The target is an E3 ubiquitin-protein ligase from Chrysomeloidea, possibly a single domain of it.

Target sequence: MFKIKCKKCRNLLFNEDDSKRLLLNAHNLPVTTVPDICETVNDENTLYLNEEHLPSWITLRIEAEKWSKGRINCLHCDSRIGAFDFISGQKCSCRSNILPPVHIIKSKVDLIRLNLLT

Starting minibinder: NLLEEELEQLYQDFLAELAAAIAQGASAEEREKVLFKFLKKGMKYRRENPGDPSAKETVERIKKAYEELQ

In silico complex, binder last:
């Protein structure tokens, strides 16, 4: 499990209870463990989010844009931390997949792994 | 093939909903909402069915039909 905090203002962005179901890889599959944020297995500076597990502050923003496309800003400091796009289709670098519709920019957040069993 | 049947149904539902909106005097904004609703659904099919061109083709059909019916 992990927390994701805004790098600028340090506020918690995502609840740790749902964190392992929140992340998708570029092929729309759940991420069961959080990789080292300095490691780019798929050469991505991007955390993809599962649209089924978004917090309400993000879903309200998406609804305001009629499920089209827009920016995701930190609730507290309003810095840009990501984006959503439900209607265009960016392909992953392998060209076989359309990327997940919602993402966070890794360099704008801190990803903190939680050790639940120690 | 079930995917092709679902996609054809999606396209027909789009046409029906857009035609109903036009018949009721829908504004440009209201018609655009119909477009976005169905584009979102088509893109979800594309993400869930990698390597199958049918969903891409259906999304393009929706865009083209929308433009022609304005």
């Amino acid at each position: 499990m992990f927390k994701i905090k805004c790098k600028k203002c340090r506020n918690l962005l995502f609840n740790e209870d749902d964190s392992k179901r929140l992340l998708l890889n570029a092929h729309n599959l759940p991420v069961t463990t959080v990789p080292d944020i300095c490691e780019t297995v798929n050469d991505e500076n991007t955390l993809y989010l599962n649209e089924e597990h978004l917090p309400s502050w993000i879903t309200l923003r998406i609804e305001a844009e009629k499920w089209s496309k827009g920016r995701i800003n930190c609730l507290h400091c309003d810095s840009r931390i990501g984006a959503f796009d439900f209607i265009s289709g960016q392909k992953c670098s392998c060209r076989s997949n359309i990327l997940p519709p919602v993402h966070i920019i890794k360099s704008k957040v801190d990803l903190i792994r939680l050790n639940l069993l120690t | 093939n079930l995917l092709e049947e679902e996609l054809e149904q999606l396209y027909q539902d789009f046409l029906a909903e857009l035609a109903a909106a036009i018949a009721q005097g829908a504004s440009a904004e209201e018609r655009e909402k119909v477009l976005f609703k169905f584009l979102k659904k088509g893109m979800k099919y594309r993400r869930e069915n990698p390597g199958d061109p049918s969903a891409k083709e259906t999304v393009e059909r929706i865009k083209k039909a929308y433009e022609e019916l304005q």

No binder described here was made or assayed; all structures and binding effects are computed predictions.

In the first trial, Glu29Asn/Glu32Phe/Leu39Met/Met43Glu was predicted to be strongly detrimental to binding relative to the template (the best design so far, initially the starting binder). In the template's second helix, Glu29 formed a salt bridge with target Lys66, which Glu32 grazed. Leu39 rested on target Ile87, and Met43 on target Phe86, Ile87 and Gly89. The variant had no reliable pose, possibly because it lost an ion pair and brought charge to a nonpolar patch.

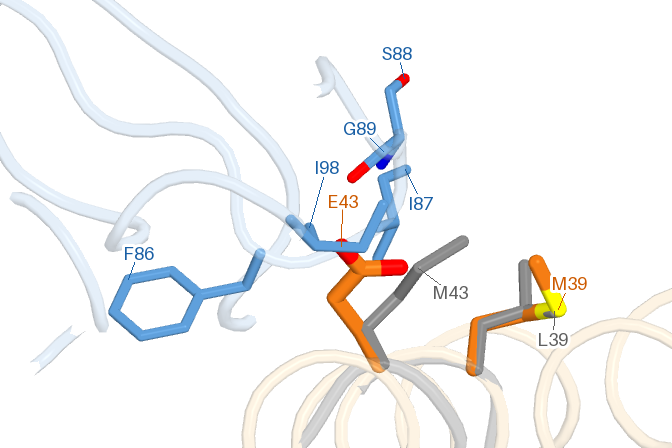
Met43Glu and Leu39Met on the template's pose near target Phe86, Ile87 and Gly89, with old side chains gray, new ones orange and target residues blue. The close-ups each come from a single predicted structure, whose polar contacts are dashed; the description keeps to bonds found in a majority of the models.

Introduced alone, Met43Gln compromised the predicted affinity. Exchanging the thioether for a polar amide beside target Phe86 and Ile87 left this binder without a dependable placement.

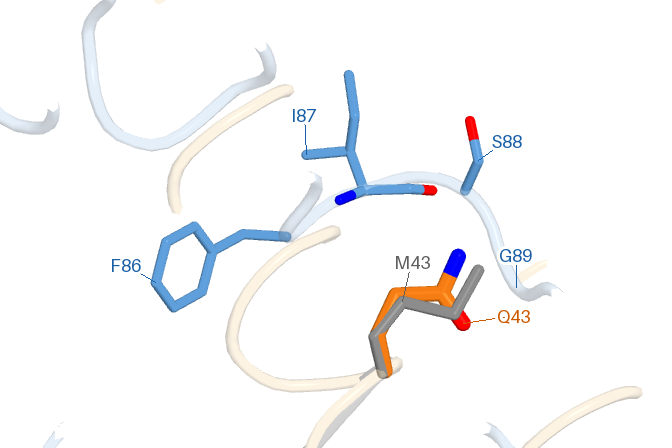
Met43Gln on the template's pose, beside target Phe86 to Gly89.

Lys33Trp/Phe36Tyr/Leu39Tyr/Arg47Ile rendered the binder much less potent in the prediction. Lys33 had lain against target Lys66, Phe36 against target Lys66, Ser68 and Ile87, and Arg47 against target Asn28, Ile98 and Pro101. No convincing complex emerged, and no single mutation could be blamed.

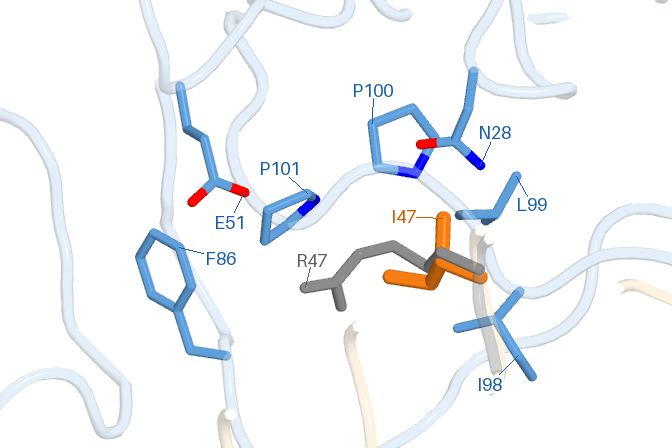
Arg47Ile on the template's pose, near target Asn28, Ile98 and Pro101.

Ala19Lys produced essentially no change in predicted binding and was not retained. Neither side chain at this first-helix position made steady contact with the target.

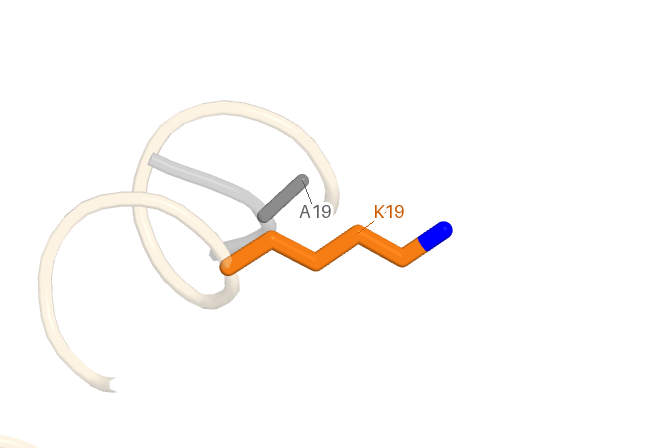
Ala19Lys, with no target residue close enough to draw.

Leu39Ile/Lys40Phe/Arg47Met/Pro50Arg was expected to be highly detrimental to binding. It replaced the residues resting on target Trp67 and Phe86 (Lys40) and on target Asn97 (Pro50, in a binder loop), and altered positions 39 and 47 too. The pose became uncertain, leaving the cause unresolved.

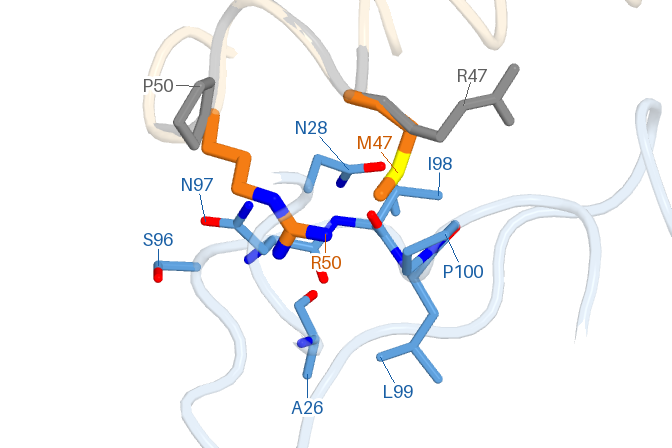
Arg47Met and Pro50Arg on the template's pose, near target Asn28, Asn97 and Ile98.

Lys40Arg/Glu60Asp greatly improved the predicted affinity, and this variant became the template. Arg40 lay against target Trp67 and Phe86, as the lysine had, while position 60, in the third helix, made no steady contact before or after. A flat, cationic guanidinium group stacks well on aromatic rings, making Arg40 the plausible source of the gain, although it was not tested alone.

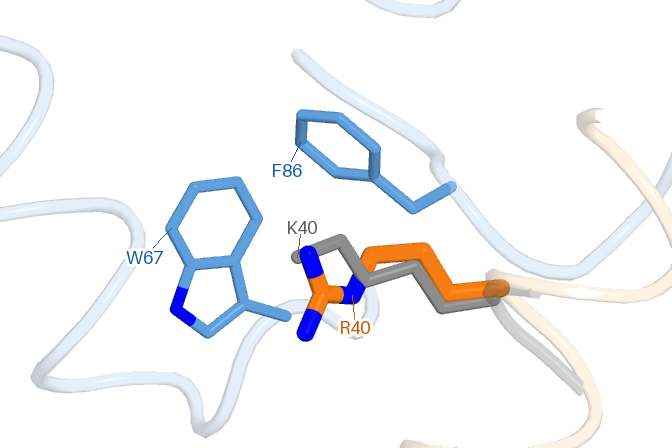
Lys40Arg beside target Trp67 and Phe86.

Met43Tyr/Arg46Gln made the modelled binder far less potent and changed its pose. Met43 had covered target Ile87, Ser88 and Gly89, whereas Tyr43 met Trp67, Phe86 and Ile87. Arg46 had rested on target Ile98, but Gln46 only brushed Ile87. The bulky ring may have fitted poorly against the original stretch of target loop.

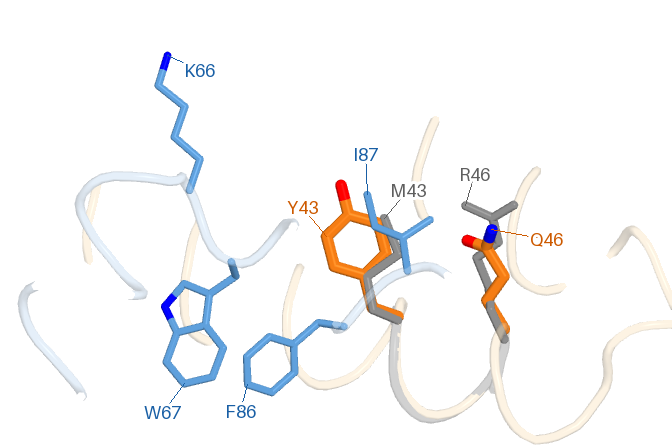
Met43Tyr and Arg46Gln near target Trp67, Phe86 and Ile87, with the template laid onto the variant's pose.

Glu29Lys/Phe36Ile/Leu39Val/Arg40Ala produced a large loss in computed binding. It put a like charge in place of the salt-bridge partner of target Lys66 and shrank the side chains covering target Trp67, Phe86 and Ile87. Either change could explain why no credible pose remained.

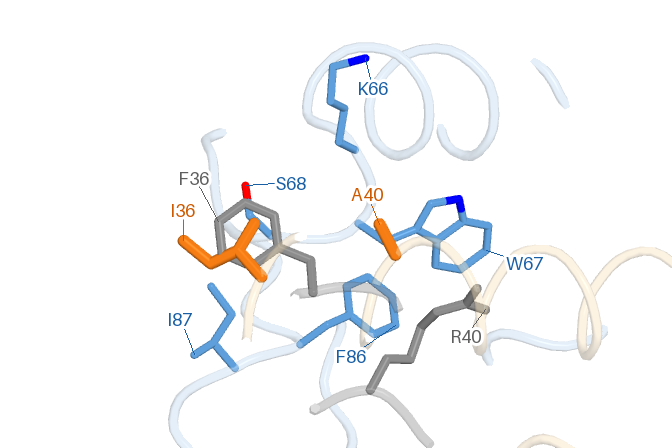
Phe36Ile and Arg40Ala near target Trp67, Ser68, Phe86 and Ile87.

Phe36Tyr alone was predicted to benefit binding and was carried forward. Tyrosine kept the ring's contacts with target Ser68 and Ile87. Its hydroxyl might suit this partly polar site, but no new hydrogen bond appeared to account for the gain.

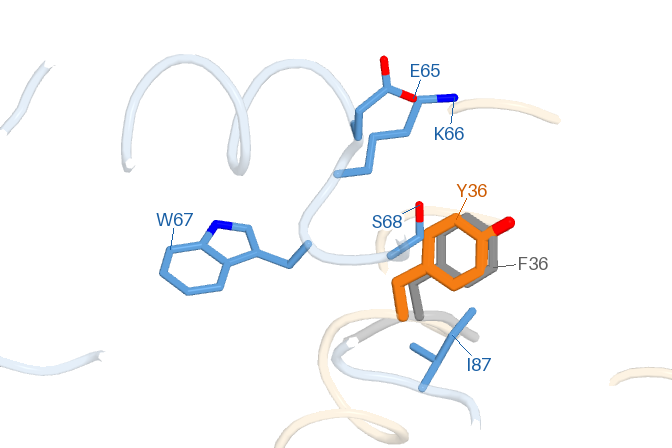
Phe36Tyr beside target Ser68 and Ile87.

Lys63Ile severely compromised the modelled affinity and left the pose uncertain. Lys63, in the third helix, had made no steady contact with the target, so the contacts offered no explanation.

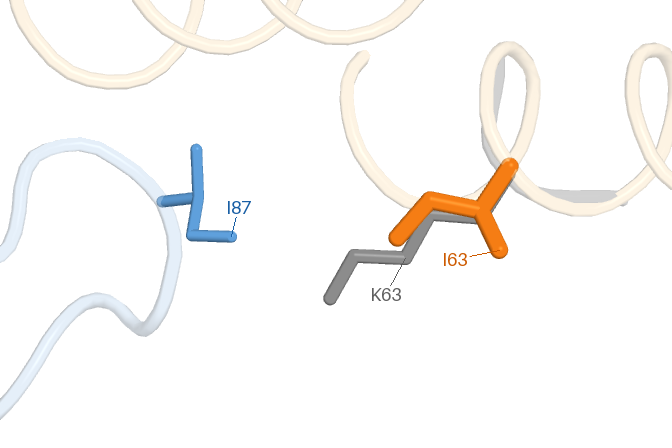
Lys63Ile on the template's pose, with target Ile87.

Lys33Glu/Met43Gln/Tyr45Met/Lys64Ala rendered the binder more potent in the prediction and gave the next template. Glu33 still lay against target Lys66 but now formed a salt bridge with it, replacing a like-charge pairing. Gln43 kept contact with target Ile87 and Gly89 and hydrogen-bonded to the Ile87 backbone. Positions 45 and 64 had no steady target contact in either form. Since Met43Gln alone had weakened the starting design's predicted binding, its value presumably depended on context, or the other mutations outweighed it.

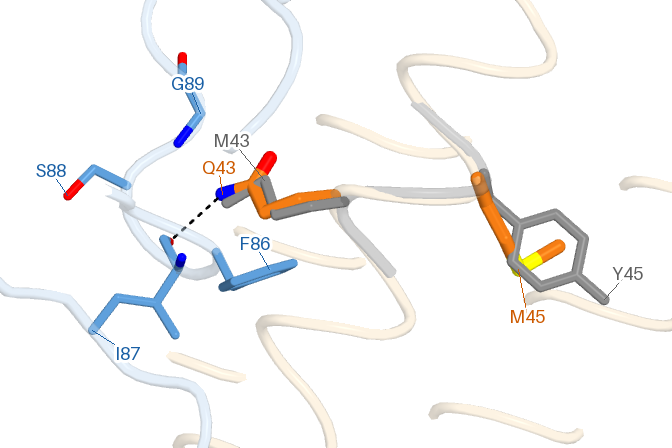
Met43Gln and Tyr45Met, with target Phe86 to Gly89.

Arg46Glu/Pro50Met produced a loss in predicted binding. Glu46 stayed on target Ile98, and Met50 skimmed target Ser96 as well as the Asn97 that proline had grazed. Binder Lys44 gained a salt bridge with target Glu52, and binder Arg47 and Gly51 gained backbone hydrogen bonds with target Asn97, but Gln43 lost contact with target Gly89. The additional polar contacts thus did not guarantee a better design.

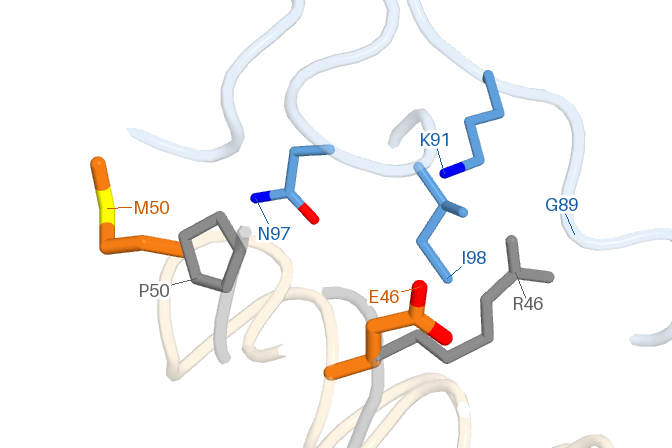
Arg46Glu and Pro50Met near target Lys91, Asn97 and Ile98.

Arg40Met/Arg46Lys/Arg47Gln/Pro50Asp was expected to be very detrimental to binding. In this template, Arg47 formed a salt bridge with target Glu51 besides its other contacts. Removing that charge, along with the guanidinium at target Trp67 and Phe86, may explain why the variant could not be placed reliably.

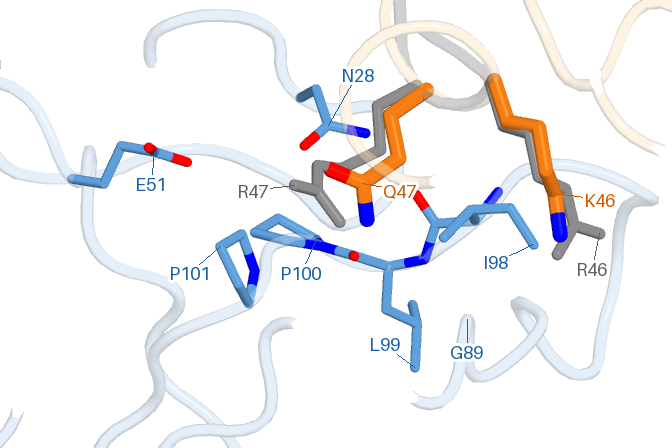
Arg47Gln and Arg46Lys on the template's pose, near target Asn28, Glu51 and Ile98.

Glu29Gln/Tyr36His/Arg40His/Pro50Asp lowered the computed affinity. The histidines kept their predecessors' target partners, Ser68 and Ile87 for His36 and Trp67 and Phe86 for His40, but perhaps covered them less well. Gln29 lost a by now marginal contact with target Lys66, Asp50 grazed target Ser96 instead of Asn97, and binder Arg46 came near the like charge of target Lys91.

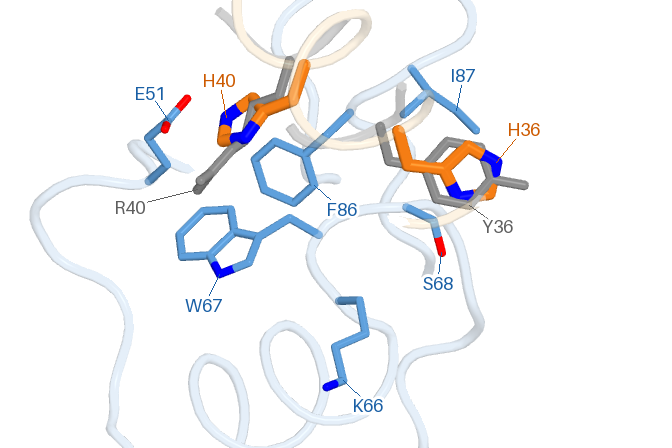
Arg40His and Tyr36His near target Trp67, Ser68, Phe86 and Ile87.

Arg40Thr by itself left the binder far less potent in the model, with no trustworthy pose. Short, β-branched threonine probably could not reach across target Trp67 and Phe86, and this single mutation showed how much depended on position 40.

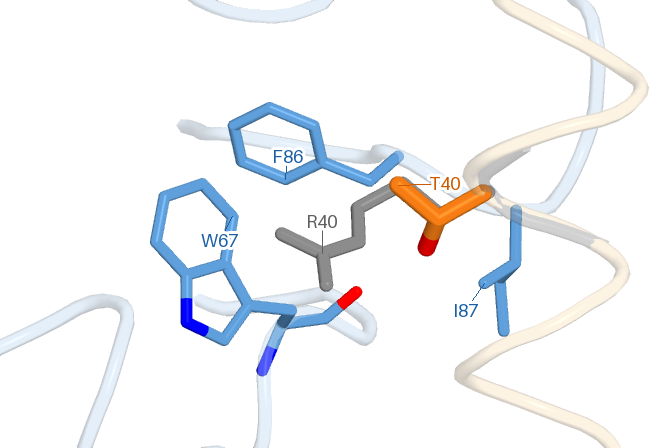
Arg40Thr on the template's pose, beside target Trp67, Phe86 and Ile87.

Leu39Phe produced a loss in modelled binding. Both side chains rested on target Ile87, so the larger, rigid ring gained no new partner and may have fitted less well.

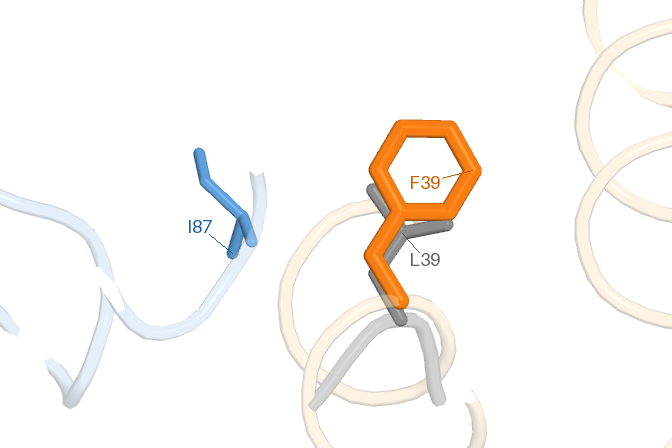
Leu39Phe beside target Ile87.

Glu33Gln/Arg40Lys/Arg47His/Pro50Thr was predicted to harm binding greatly, and the binder adopted another pose. Gln33 lost target Lys66, and Lys40 met target Ile87 in place of the aromatic pair. His47 left the site around target Glu51 and Ile98 for Lys66 and Trp67, while Thr50 grazed target Glu63. Losing the salt bridges at positions 33 and 47 may have freed the helix to shift.

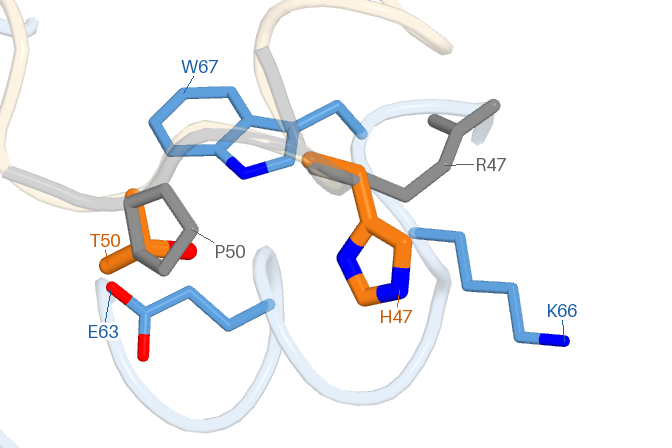
Arg47His and Pro50Thr near target Glu63, Lys66 and Trp67, with the template laid onto the variant's pose.

Glu29Asp/Arg47Leu sharply compromised the predicted affinity, and no well-defined pose remained. Glu29 had only skimmed target Lys66, so the likelier cause was Leu47, which lacked arginine's reach and could not pair with target Glu51.

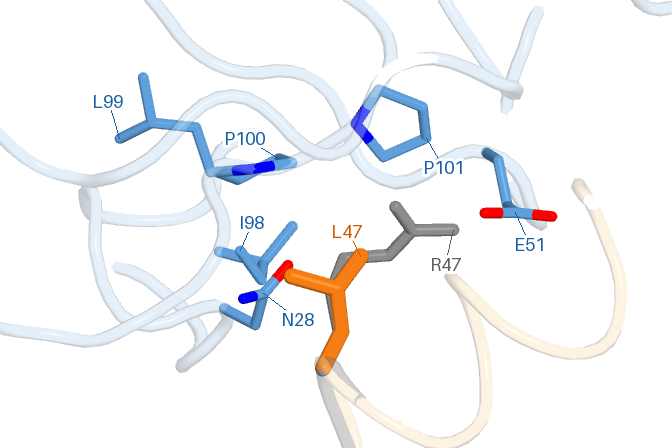
Arg47Leu on the template's pose, near target Asn28, Glu51, Ile98 and Pro101.

The best design overall was therefore the template from the eleventh trial, carrying Lys33Glu/Phe36Tyr/Lys40Arg/Met43Gln/Tyr45Met/Glu60Asp/Lys64Ala. It was predicted to bind far better than the starting design, through a confidently modelled interface.

Final sequence: NLLEEELEQLYQDFLAELAAAIAQGASAEEREEVLYKFLRKGQKMRRENPGDPSAKETVDRIKAAYEELQ

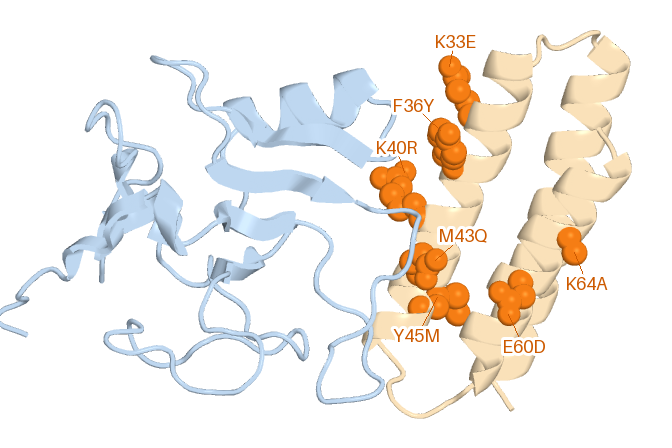
The final complex, with the target pale blue, the binder pale orange and side chains that differ from the start as orange spheres.

The predictions favored one face of the binder's second helix laid across the target's loops. At its center they favored arginine at position 40 against target Trp67 and Phe86, with tyrosine at 36 on target Ser68 and Ile87 and leucine at 39 on Ile87. Complementary charges flanked this patch: Glu33 for target Lys66, and Arg47 for target Glu51 and the surface formed by Asn28, Ile98 and Pro101. Arg46 rested on target Ile98, while position 43 accommodated methionine or, in the final context, a glutamine bonded to the target's Ile87 backbone.

The predictions disfavored a short side chain at 40, phenylalanine at 39 and isoleucine at 63, even though that position had no steady target contact. Every variant that replaced Arg46, Arg47 or Pro50, or put tyrosine or glutamate at 43, also fared worse, but these mutations always came with others, so their individual costs remained uncertain.